# Mutations at the interface between an antibody Fv and a Herbaspirillum transmembrane protein

Target, a Herbaspirillum transmembrane protein or possibly one domain of it: MKPSRLFIHPTLPERKVRHGFNWGALTLSTLWAFSEELLPQAGRLFAAEVAAKLLCTFDSPVTWSLALMLTLAKALYCGWRGNDWIVQSLTAKGYRLV

Starting antibody Fv: VH: EVQLQESGAELMKPGASVKISCKATGYTYDSYGIEWIKQRPGHSLEWIGEIIVDPGVAYYNEKVKGKVTFTADASSNTAYMQLSSLTSEDSAVYYCARETKDNTYWGQGTTLTVSS VL: DIELTQSPATLSVTPGDSVSLSCRASQSISNFLHWYQQKSHESPRLLIKYASTLASGIPSRFSGSGSGTDFTLSINSVETEDFGVYFCQQLYSFPYTFGGGTKLDIK

Modelled complex:
């Protein structure tokens, strides 16, 4: 297992960010993004959730399949990109990697 | 012990672009930050910005936005700085540096000369 | 941007003298200040991290003090290998600016 990356800030608490896949982001998606204060990402994820829910209202196997595929794609995307988004957010906030 | 090796000196014409490399050797983690610093002759050091090699996230000094682009190749432990639209004011020695908990390691510097 | 003002610009001393170099910040930076030494035709070398902590491999004749806005690098009994230019750098906020440098010359 690769070690976690340590980010420090002069006035904010230190943060550790794991390498690779973010299992919390996979399972919680939009809730996870809000909890990490990733607001642009959270907004886009919320829009995808709304779209998936609307597809479910058409009572069709095709639209239900599309909703499932959208939900799975969103979850995988969050898992793969989640830690990178955290690194980008911390860098924008002035954190330094040590 | 970390060592940083920069690419060789460059002589360029105004308006051209150049890409300076910084390769880390010795003990390396999979993820680390590389800072870039400029030093014009007879001037102090100027912080250009940093890149976190994995996942390639960069932060730039506002004074150099649009001039400088950082990239990285984590598999080769190499960071790159590209300077575009070169002018005589870009003539300087460019250093890469890496901070660890124990020390800050510096590359040997890359001298860039832009002549009209 | 946080400005760092180093003084004096040049300091001429005889080997064996003790000296102090000043770095002043335009705002409080707590202890987030590093000191570097740069000899002619060489890369900078870290001397002091976080205002007062001696970097690995640096002789104990170097010491740092201060916090907030006023910082001092002290060299006890200067040796001939210590001549060069000394820079401070703040690591409190981006961009991580440097001071103008203090040149330590042989008298």
């Amino acid at each position: 297992m690769k070690p976690s990356r340590l980010f420090i800030h002069p006035t904010l608490p230190e943060r550790k960010v794991r390498h690779g896949f973010n299992w919390g982001a996979l399972t919680l998606s939009t809730l996870w993004a809000f909890s990490e204060e990733l607001l642009p990402q959270a907004g886009r994820l919320f829009a995808a959730e709304v779209a998936a829910k609307l597809l479910c209202t058409f009572d069709s196997p095709v639209t239900w399949s599309l909703a499932l595929m959208l939900t799975l794609a969103k979850a995988l995307y969050c898992g793969w990109r989640g830690n990178d988004w955290i690194v980008q957010s911390l860098t924008a906030k002035g954190y330094r990697l040590v | 012990e970390v060592q940083l090796q920069e690419s060789g000196a460059e002589l360029m014409k105004p308006g051209a672009s150049v890409k300076i490399s910084c390769k880390a050797t010795g003990y390396t983690y999979d993820s680390y930050g590389i800072e870039w610093i400029k030093q014009r002759p007879g001037h102090s050091l100027e912080w250009i910005g940093e890149i976190i090699v994995d996942p390639g996230v960069a932060y730039y000094n506002e004074k150099v936005k649009g001039k400088v682009t950082f990239t990285a190749d984590a598999s080769s432990n190499t960071a790159y700085m590209q300077l575009s639209s070169l002018t005589s004011e870009d003539s300087a020695v460019y250093y890469c540096a890496r901070e660890t908990k124990d020390n800050t390691y510096w590359g040997q510097g890359t001298t860039l000369t832009v002549s009209s | 941007d946080i400005e760092l003002t180093q003084s004096p610009a040049t300091l001429s001393v005889t080997p064996g003298d003790s000296v102090s170099l000043s770095c002043r910040a335009s705002q409080s930076i707590s202890n987030f200040l590093h000191w570097y030494q740069q000899k002619s035709h060489e890369s900078p070398r870290l001397l002091i991290k976080y205002a007062s902590t001696l970097a690995s491999g640096i002789p104990s004749r170097f010491s740092g003090s201060g916090s907030g806005t006023d910082f001092t690098l002290s060299i006890n009994s200067v040796e001939t290998e210590d001549f060069g230019v000394y820079f401070c750098q703040q690591l409190y906020s981006f961009p991580y600016t440097f001071g103008g440098g203090t040149k330590l010359d042989i008298k």

The site combines the target's N-terminal segment, including Lys2, Arg5, Phe7 and Pro10, with a helix face bearing Asp84, Val87, Gln88 and Thr91 and the C-terminal stretch from Gly94 to Val98. Antibody residues carry the prefix H: (heavy chain) or L: (light chain), and target residues have none. Numbering runs sequentially along each chain rather than following an antibody scheme.

All complexes described here are modeled, and all binding outcomes are predicted rather than measured. Each variant is compared with the parent sequence, the best design up to that point, and its mutations are carried forward only if it scores above that parent.

## CDR-L3 and the heavy-chain loops

L:Y92M scores far below the parent sequence. L:Tyr92 rests against Pro10 and Thr11, whereas the methionine variant yields no reliable model of the complex. Aromatic rings stack well on proline, and a flexible methionine is probably a poor substitute for that flat surface.

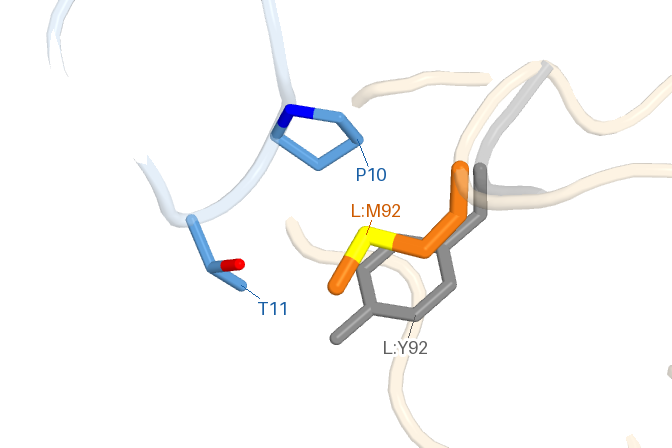
L:Y92M is shown beside Pro10 and Thr11, with the old side chain gray, the new one orange and target residues blue, as in all the close-ups. The close-ups each come from a single predicted structure, whose polar contacts are dashed; the text follows the consensus of the predictions, so the two can differ.

H:I52L is also far inferior by the score. H:Ile52, in CDR-H2, fits against a hydrophobic patch formed by Phe7, Val87 and Leu97, and with leucine the antibody cannot be placed with confidence. The two side chains differ in branching rather than size, which suggests that the patch is sensitive to shape.

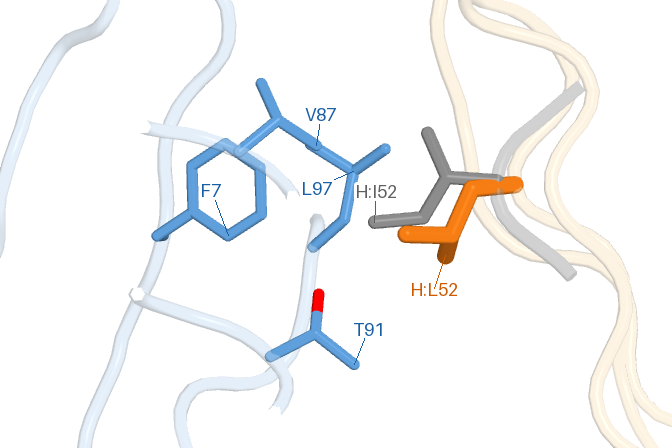
H:I52L is shown with Phe7, Val87, Thr91 and Leu97.

H:Y32H scores about level with the parent. The CDR-H1 tyrosine only grazes Leu97, and histidine brushes both Leu97 and His19. Elsewhere, H:Asp54 comes near the like-charged Asp84. Neither ring is much engaged, which may explain why the exchange matters little.

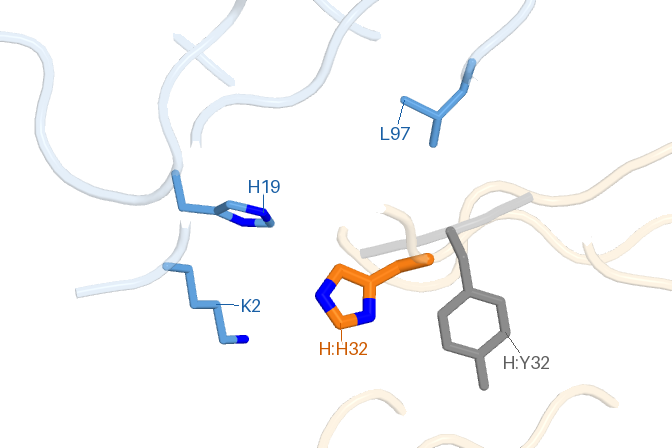
H:Y32H is shown with Lys2, His19 and Leu97.

Together, H:P55L and H:Y59I score far below the parent. H:Pro55 lies against Asp84 and Val87 on the helix, while H:Tyr59 only skims Thr91, and the variant has no dependable pose. Losing proline could loosen CDR-H2 and disturb its fit to the helix, but the effects of the two mutations cannot be separated.

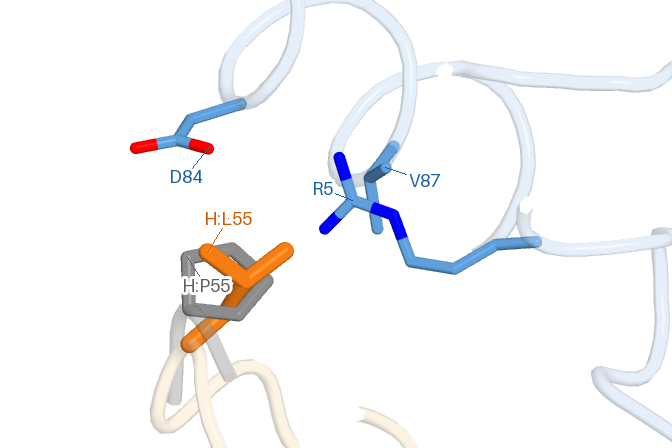
H:P55L is shown with Arg5, Asp84 and Val87.

The variant H:K101I scores below the parent, and its complex is too uncertain to interpret. H:Lys101, in CDR-H3, has no persistent contact with the target, so the contacts do not account for the decline.

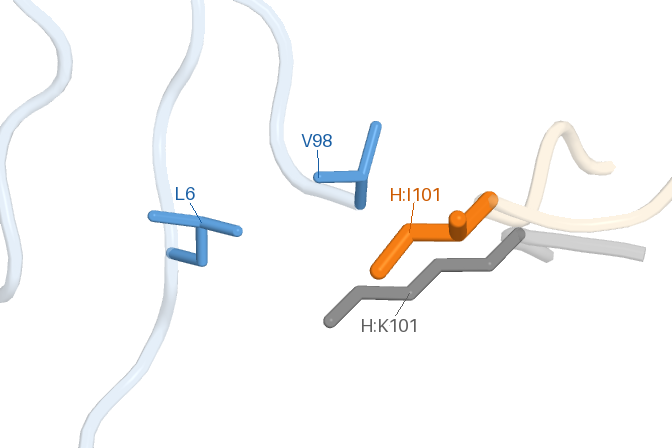
H:K101I is shown with Leu6 and Val98.

## Contacts around Thr91 and Pro10

The combination of H:Y59Q and L:F32W scores above the parent and becomes the new parent sequence. Where tyrosine only skimmed Thr91, H:Gln59 lies against it and hydrogen-bonds to its backbone. In CDR-L1, L:Phe32 touched Pro10 alone, while the larger tryptophan covers Ile8, His9 and Pro10.

Elsewhere, H:Glu99 gains contact with Val98, L:Phe94 loses contact with Gly94, and H:Asp54 approaches Asp84. Both the amide's hydrogen bond and the broader ring could contribute to the gain, and neither mutation is tested alone.

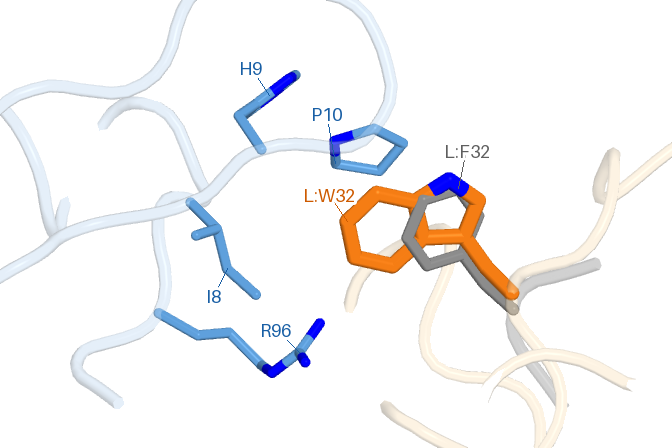
L:F32W is shown with Ile8, His9, Pro10 and Arg96.

Pairing H:E50I with L:Y92E gives a variant far inferior by the score. H:Glu50 makes only marginal contact with Tyr95, L:Tyr92 lies on Pro10 and Thr11, and no trustworthy pose emerges once both are replaced. The result resembles that of L:Y92M and is consistent with a need for the ring, although H:E50I may also be responsible.

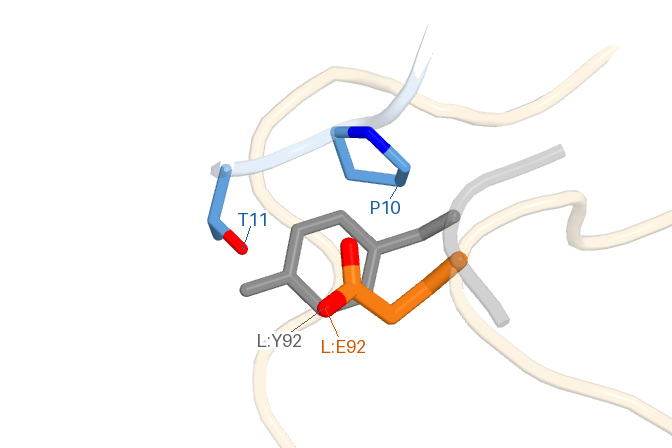
L:Y92E is shown with Pro10 and Thr11.

## CDR-H3 and CDR-H1

H:T100W leaves the score essentially unchanged. Threonine lightly touches Val98, tryptophan finds no stable contact, and neighboring H:Glu99 loses its own contact with Val98. The extra bulk appears to be accommodated without adding to the interface.

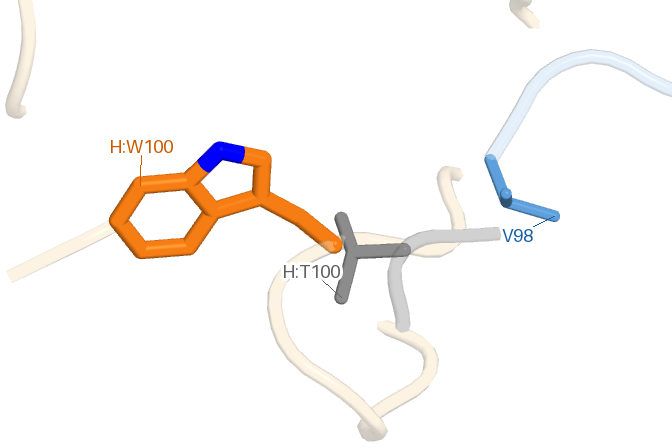
H:T100W is shown with Val98.

With H:S31E, the score again matches the parent's closely. Serine sits against Arg5, whereas glutamate lies against His19. The new negative charge forms no salt bridge with the arginine, so the mutation seems merely to trade one contact for another.

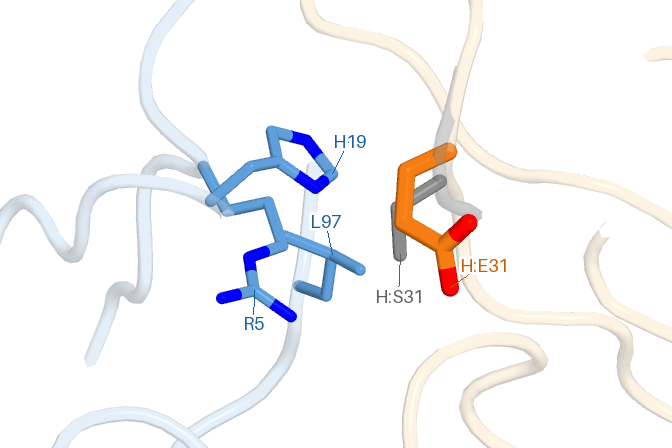
H:S31E is shown with Arg5, His19 and Leu97.

## The helix face and its flanking contacts

The variant carrying H:V57I and H:E99L scores on a par with the parent. H:Val57 contacts Gln88 and Thr91, and isoleucine shifts along the helix to Val87 and Gln88. H:Glu99 forms a salt bridge with Arg96 and touches Val98, while leucine instead lies against Arg96 and makes a backbone hydrogen bond with it.

The surrounding contacts also rearrange. H:Arg98 gains a hydrogen bond to the Val98 backbone and H:Lys101 a salt bridge with Glu14, while H:Ile52 parts from Val87 and L:Leu91 no longer lies against Arg96. These gains and losses may roughly cancel.

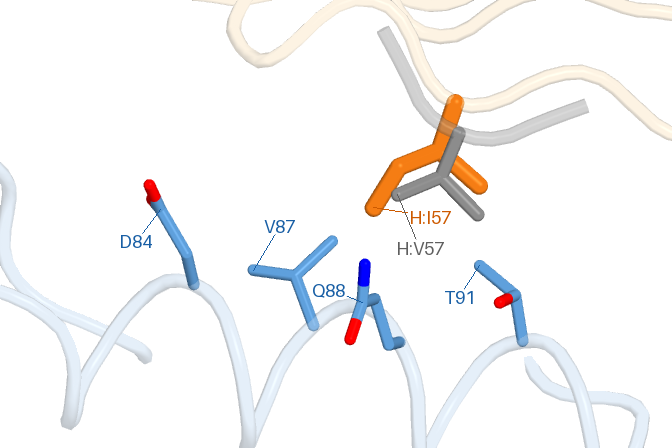
H:V57I is shown with Asp84, Val87, Gln88 and Thr91.

H:V57L with L:W32I is likewise comparable to the parent by the score. Leucine preserves valine's contacts with Gln88 and Thr91. Isoleucine gives up tryptophan's coverage of Ile8, His9 and Pro10, and only brushes Pro10 and Arg96. H:Ile52 also loses Val87, and H:Gln59 its hydrogen bond to Thr91. The contacts do not explain why these losses cost so little, but the result argues against either the tryptophan or that bond being indispensable.

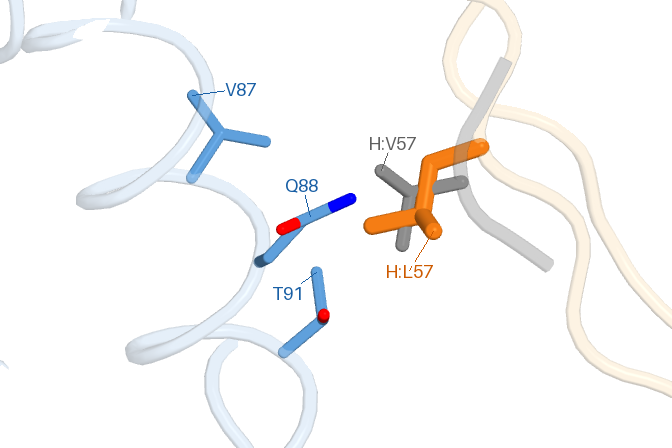
H:V57L is shown with Val87, Gln88 and Thr91.

## The N-terminal edge and the C-terminal stretch

H:D30E makes no appreciable difference to the score. In this parent, aspartate only just reaches Pro3, and glutamate only just reaches His19. The charge is conserved and neither side chain is closely engaged, consistent with a peripheral position.

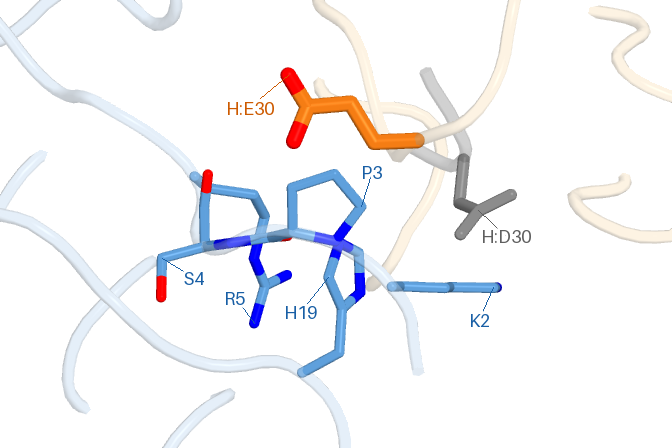
H:D30E is shown with Lys2, Pro3, Ser4, Arg5 and His19.

L:F94R is superior by the score and is carried forward. Phenylalanine has no lasting target contact in the parent, whereas arginine hydrogen-bonds to the backbone of Thr91 and Tyr95. Its long side chain and guanidinium group are well suited to reaching carbonyl oxygens near the end of a helix, which probably accounts for the gain. H:Gln59 loses its own bond to the Thr91 backbone, perhaps because arginine takes over that role.

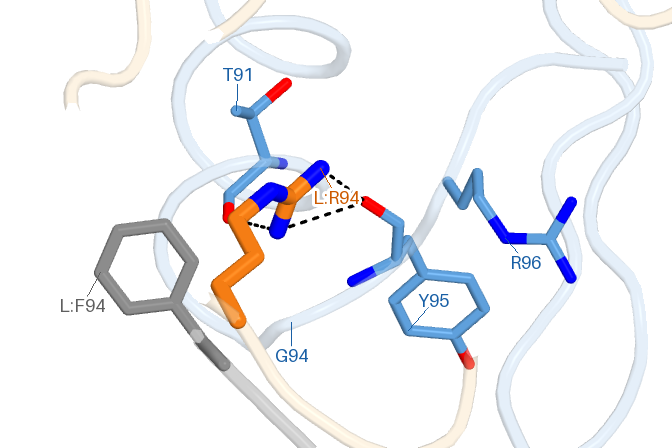
L:F94R is shown with Thr91, Gly94, Tyr95 and Arg96.

H:E99V scores about the same as the new parent. The salt bridge to Arg96 and the close contact with Val98 give way to glancing contacts with Arg96, Leu97 and Val98. Taken with the earlier leucine variant, this suggests that the salt bridge contributes little net predicted affinity, possibly because pairing the charges barely repays the cost of removing their water.

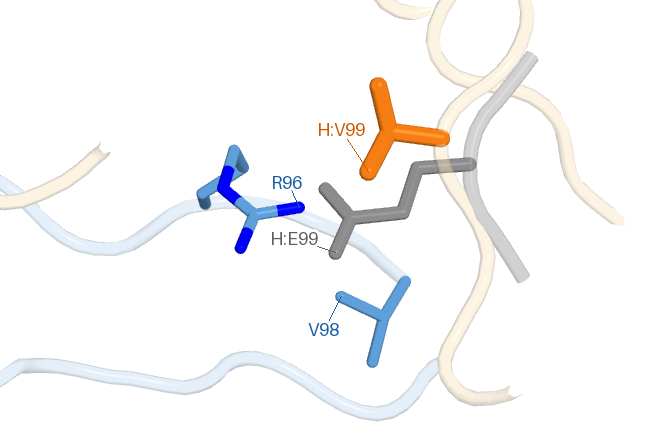
H:E99V is shown with Arg96 and Val98.

## CDR-H1 near the target's N-terminus

For H:Y32F, the score shows no clear change. Tyrosine lies against Lys2 in this parent, while phenylalanine makes only a faint contact with Leu97. As with histidine at this position, the tyrosine hydroxyl appears dispensable.

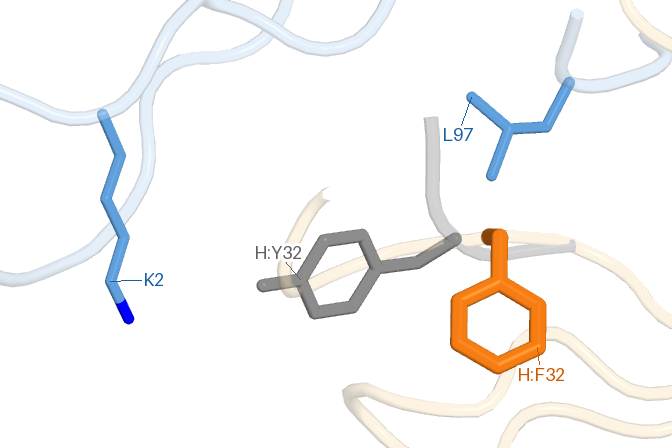
H:Y32F is shown with Lys2 and Leu97.

H:D30E, now made in the parent that contains L:Arg94, again scores about even. Aspartate has no consistent contact here, whereas glutamate lies against Lys2 and forms a salt bridge with it. An ion pair with a probably mobile, exposed terminus may be worth little, which would fit both results for this mutation.

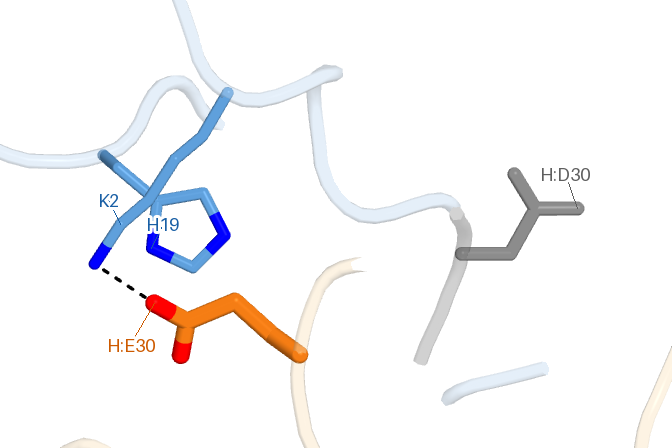
H:D30E is shown with Lys2 and His19, with the old binder superimposed on the new pose.

H:Y29F scores above the parent and is retained. Tyrosine contacts Pro3, yet phenylalanine has no regular contact with the target. The new contacts arise nearby: H:Thr28 meets Lys2, H:Ser31 hydrogen-bonds to His19, and H:Tyr32 settles against Val98. In CDR-H2, H:Val57 loses contact with Gln88. The benefit therefore appears indirect, with removal of the hydroxyl perhaps letting CDR-H1 adopt a better-fitting conformation.

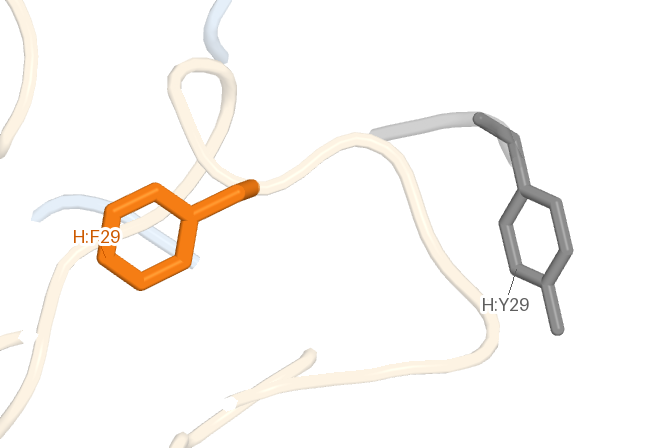
H:Y29F is shown with the old binder superimposed on the new pose and no target residue near enough to be drawn.

## Contacts with Arg96 and Leu97

The pair H:G33A and L:L91M scores neither clearly above nor below the parent. Alanine's methyl group turns glycine's slight contact with Leu97 into a closer one. Methionine, like leucine, lies against Arg96 and makes a backbone hydrogen bond with it, an interaction that need not depend on the side chain. The changes appear compatible with the site but offer no evident advantage.

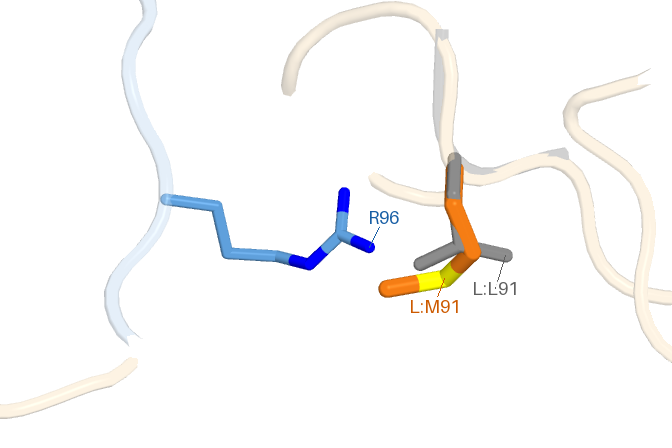
L:L91M is shown with Arg96.

## The resulting interface

The best design carries H:Y29F, H:Y59Q, L:F32W and L:F94R. It scores far above the starting design, and its predicted interface is of moderate confidence.

Final sequence: VH: EVQLQESGAELMKPGASVKISCKATGYTFDSYGIEWIKQRPGHSLEWIGEIIVDPGVAQYNEKVKGKVTFTADASSNTAYMQLSSLTSEDSAVYYCARETKDNTYWGQGTTLTVSS VL: DIELTQSPATLSVTPGDSVSLSCRASQSISNWLHWYQQKSHESPRLLIKYASTLASGIPSRFSGSGSGTDFTLSINSVETEDFGVYFCQQLYSRPYTFGGGTKLDIK

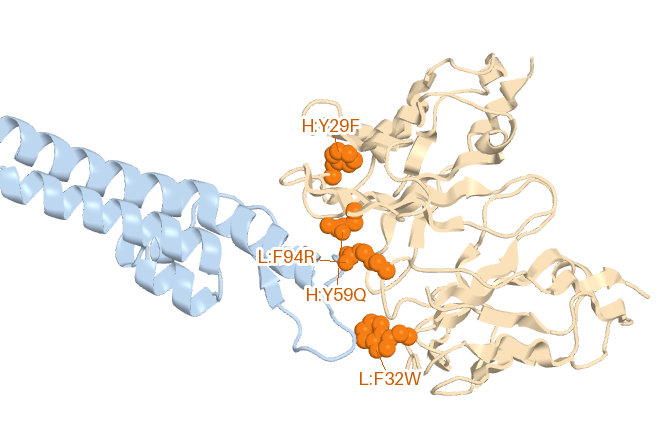
The whole final complex is shown with the target pale blue, the binder pale orange and the side chains that differ from the start as orange spheres.

The predictions favor an interface built on close-fitting nonpolar contacts. H:Ile52 covers Phe7, Val87 and Leu97, with H:Pro55 beside it on the helix and a branched aliphatic residue at H:57. On the light chain, L:Tyr92 and L:Trp32 present aromatic surfaces to Pro10, although the tryptophan appears the more replaceable.

Among polar contacts, the predictions favor arginine at L:94, which reaches the backbone of Thr91 and Tyr95. H:Gln59 lies beside Thr91 but is supported only jointly with L:Trp32. L:Tyr50, L:Leu91, L:Tyr96 and H:Glu99 surround Arg96, while H:Asp54 engages Arg5 and His19 despite its proximity to Asp84. In CDR-H1, phenylalanine is preferred to tyrosine at H:29, apparently for the sake of loop shape.

The substitutions to avoid, on these predictions, are leucine at H:52, nonaromatic residues at L:92 and isoleucine at H:101. Replacing H:Pro55 or H:Glu50 warrants caution, though each is changed only alongside another mutation. Extra bulk at H:100 and longer or added acidic side chains at H:30 and H:31 bring no predicted benefit.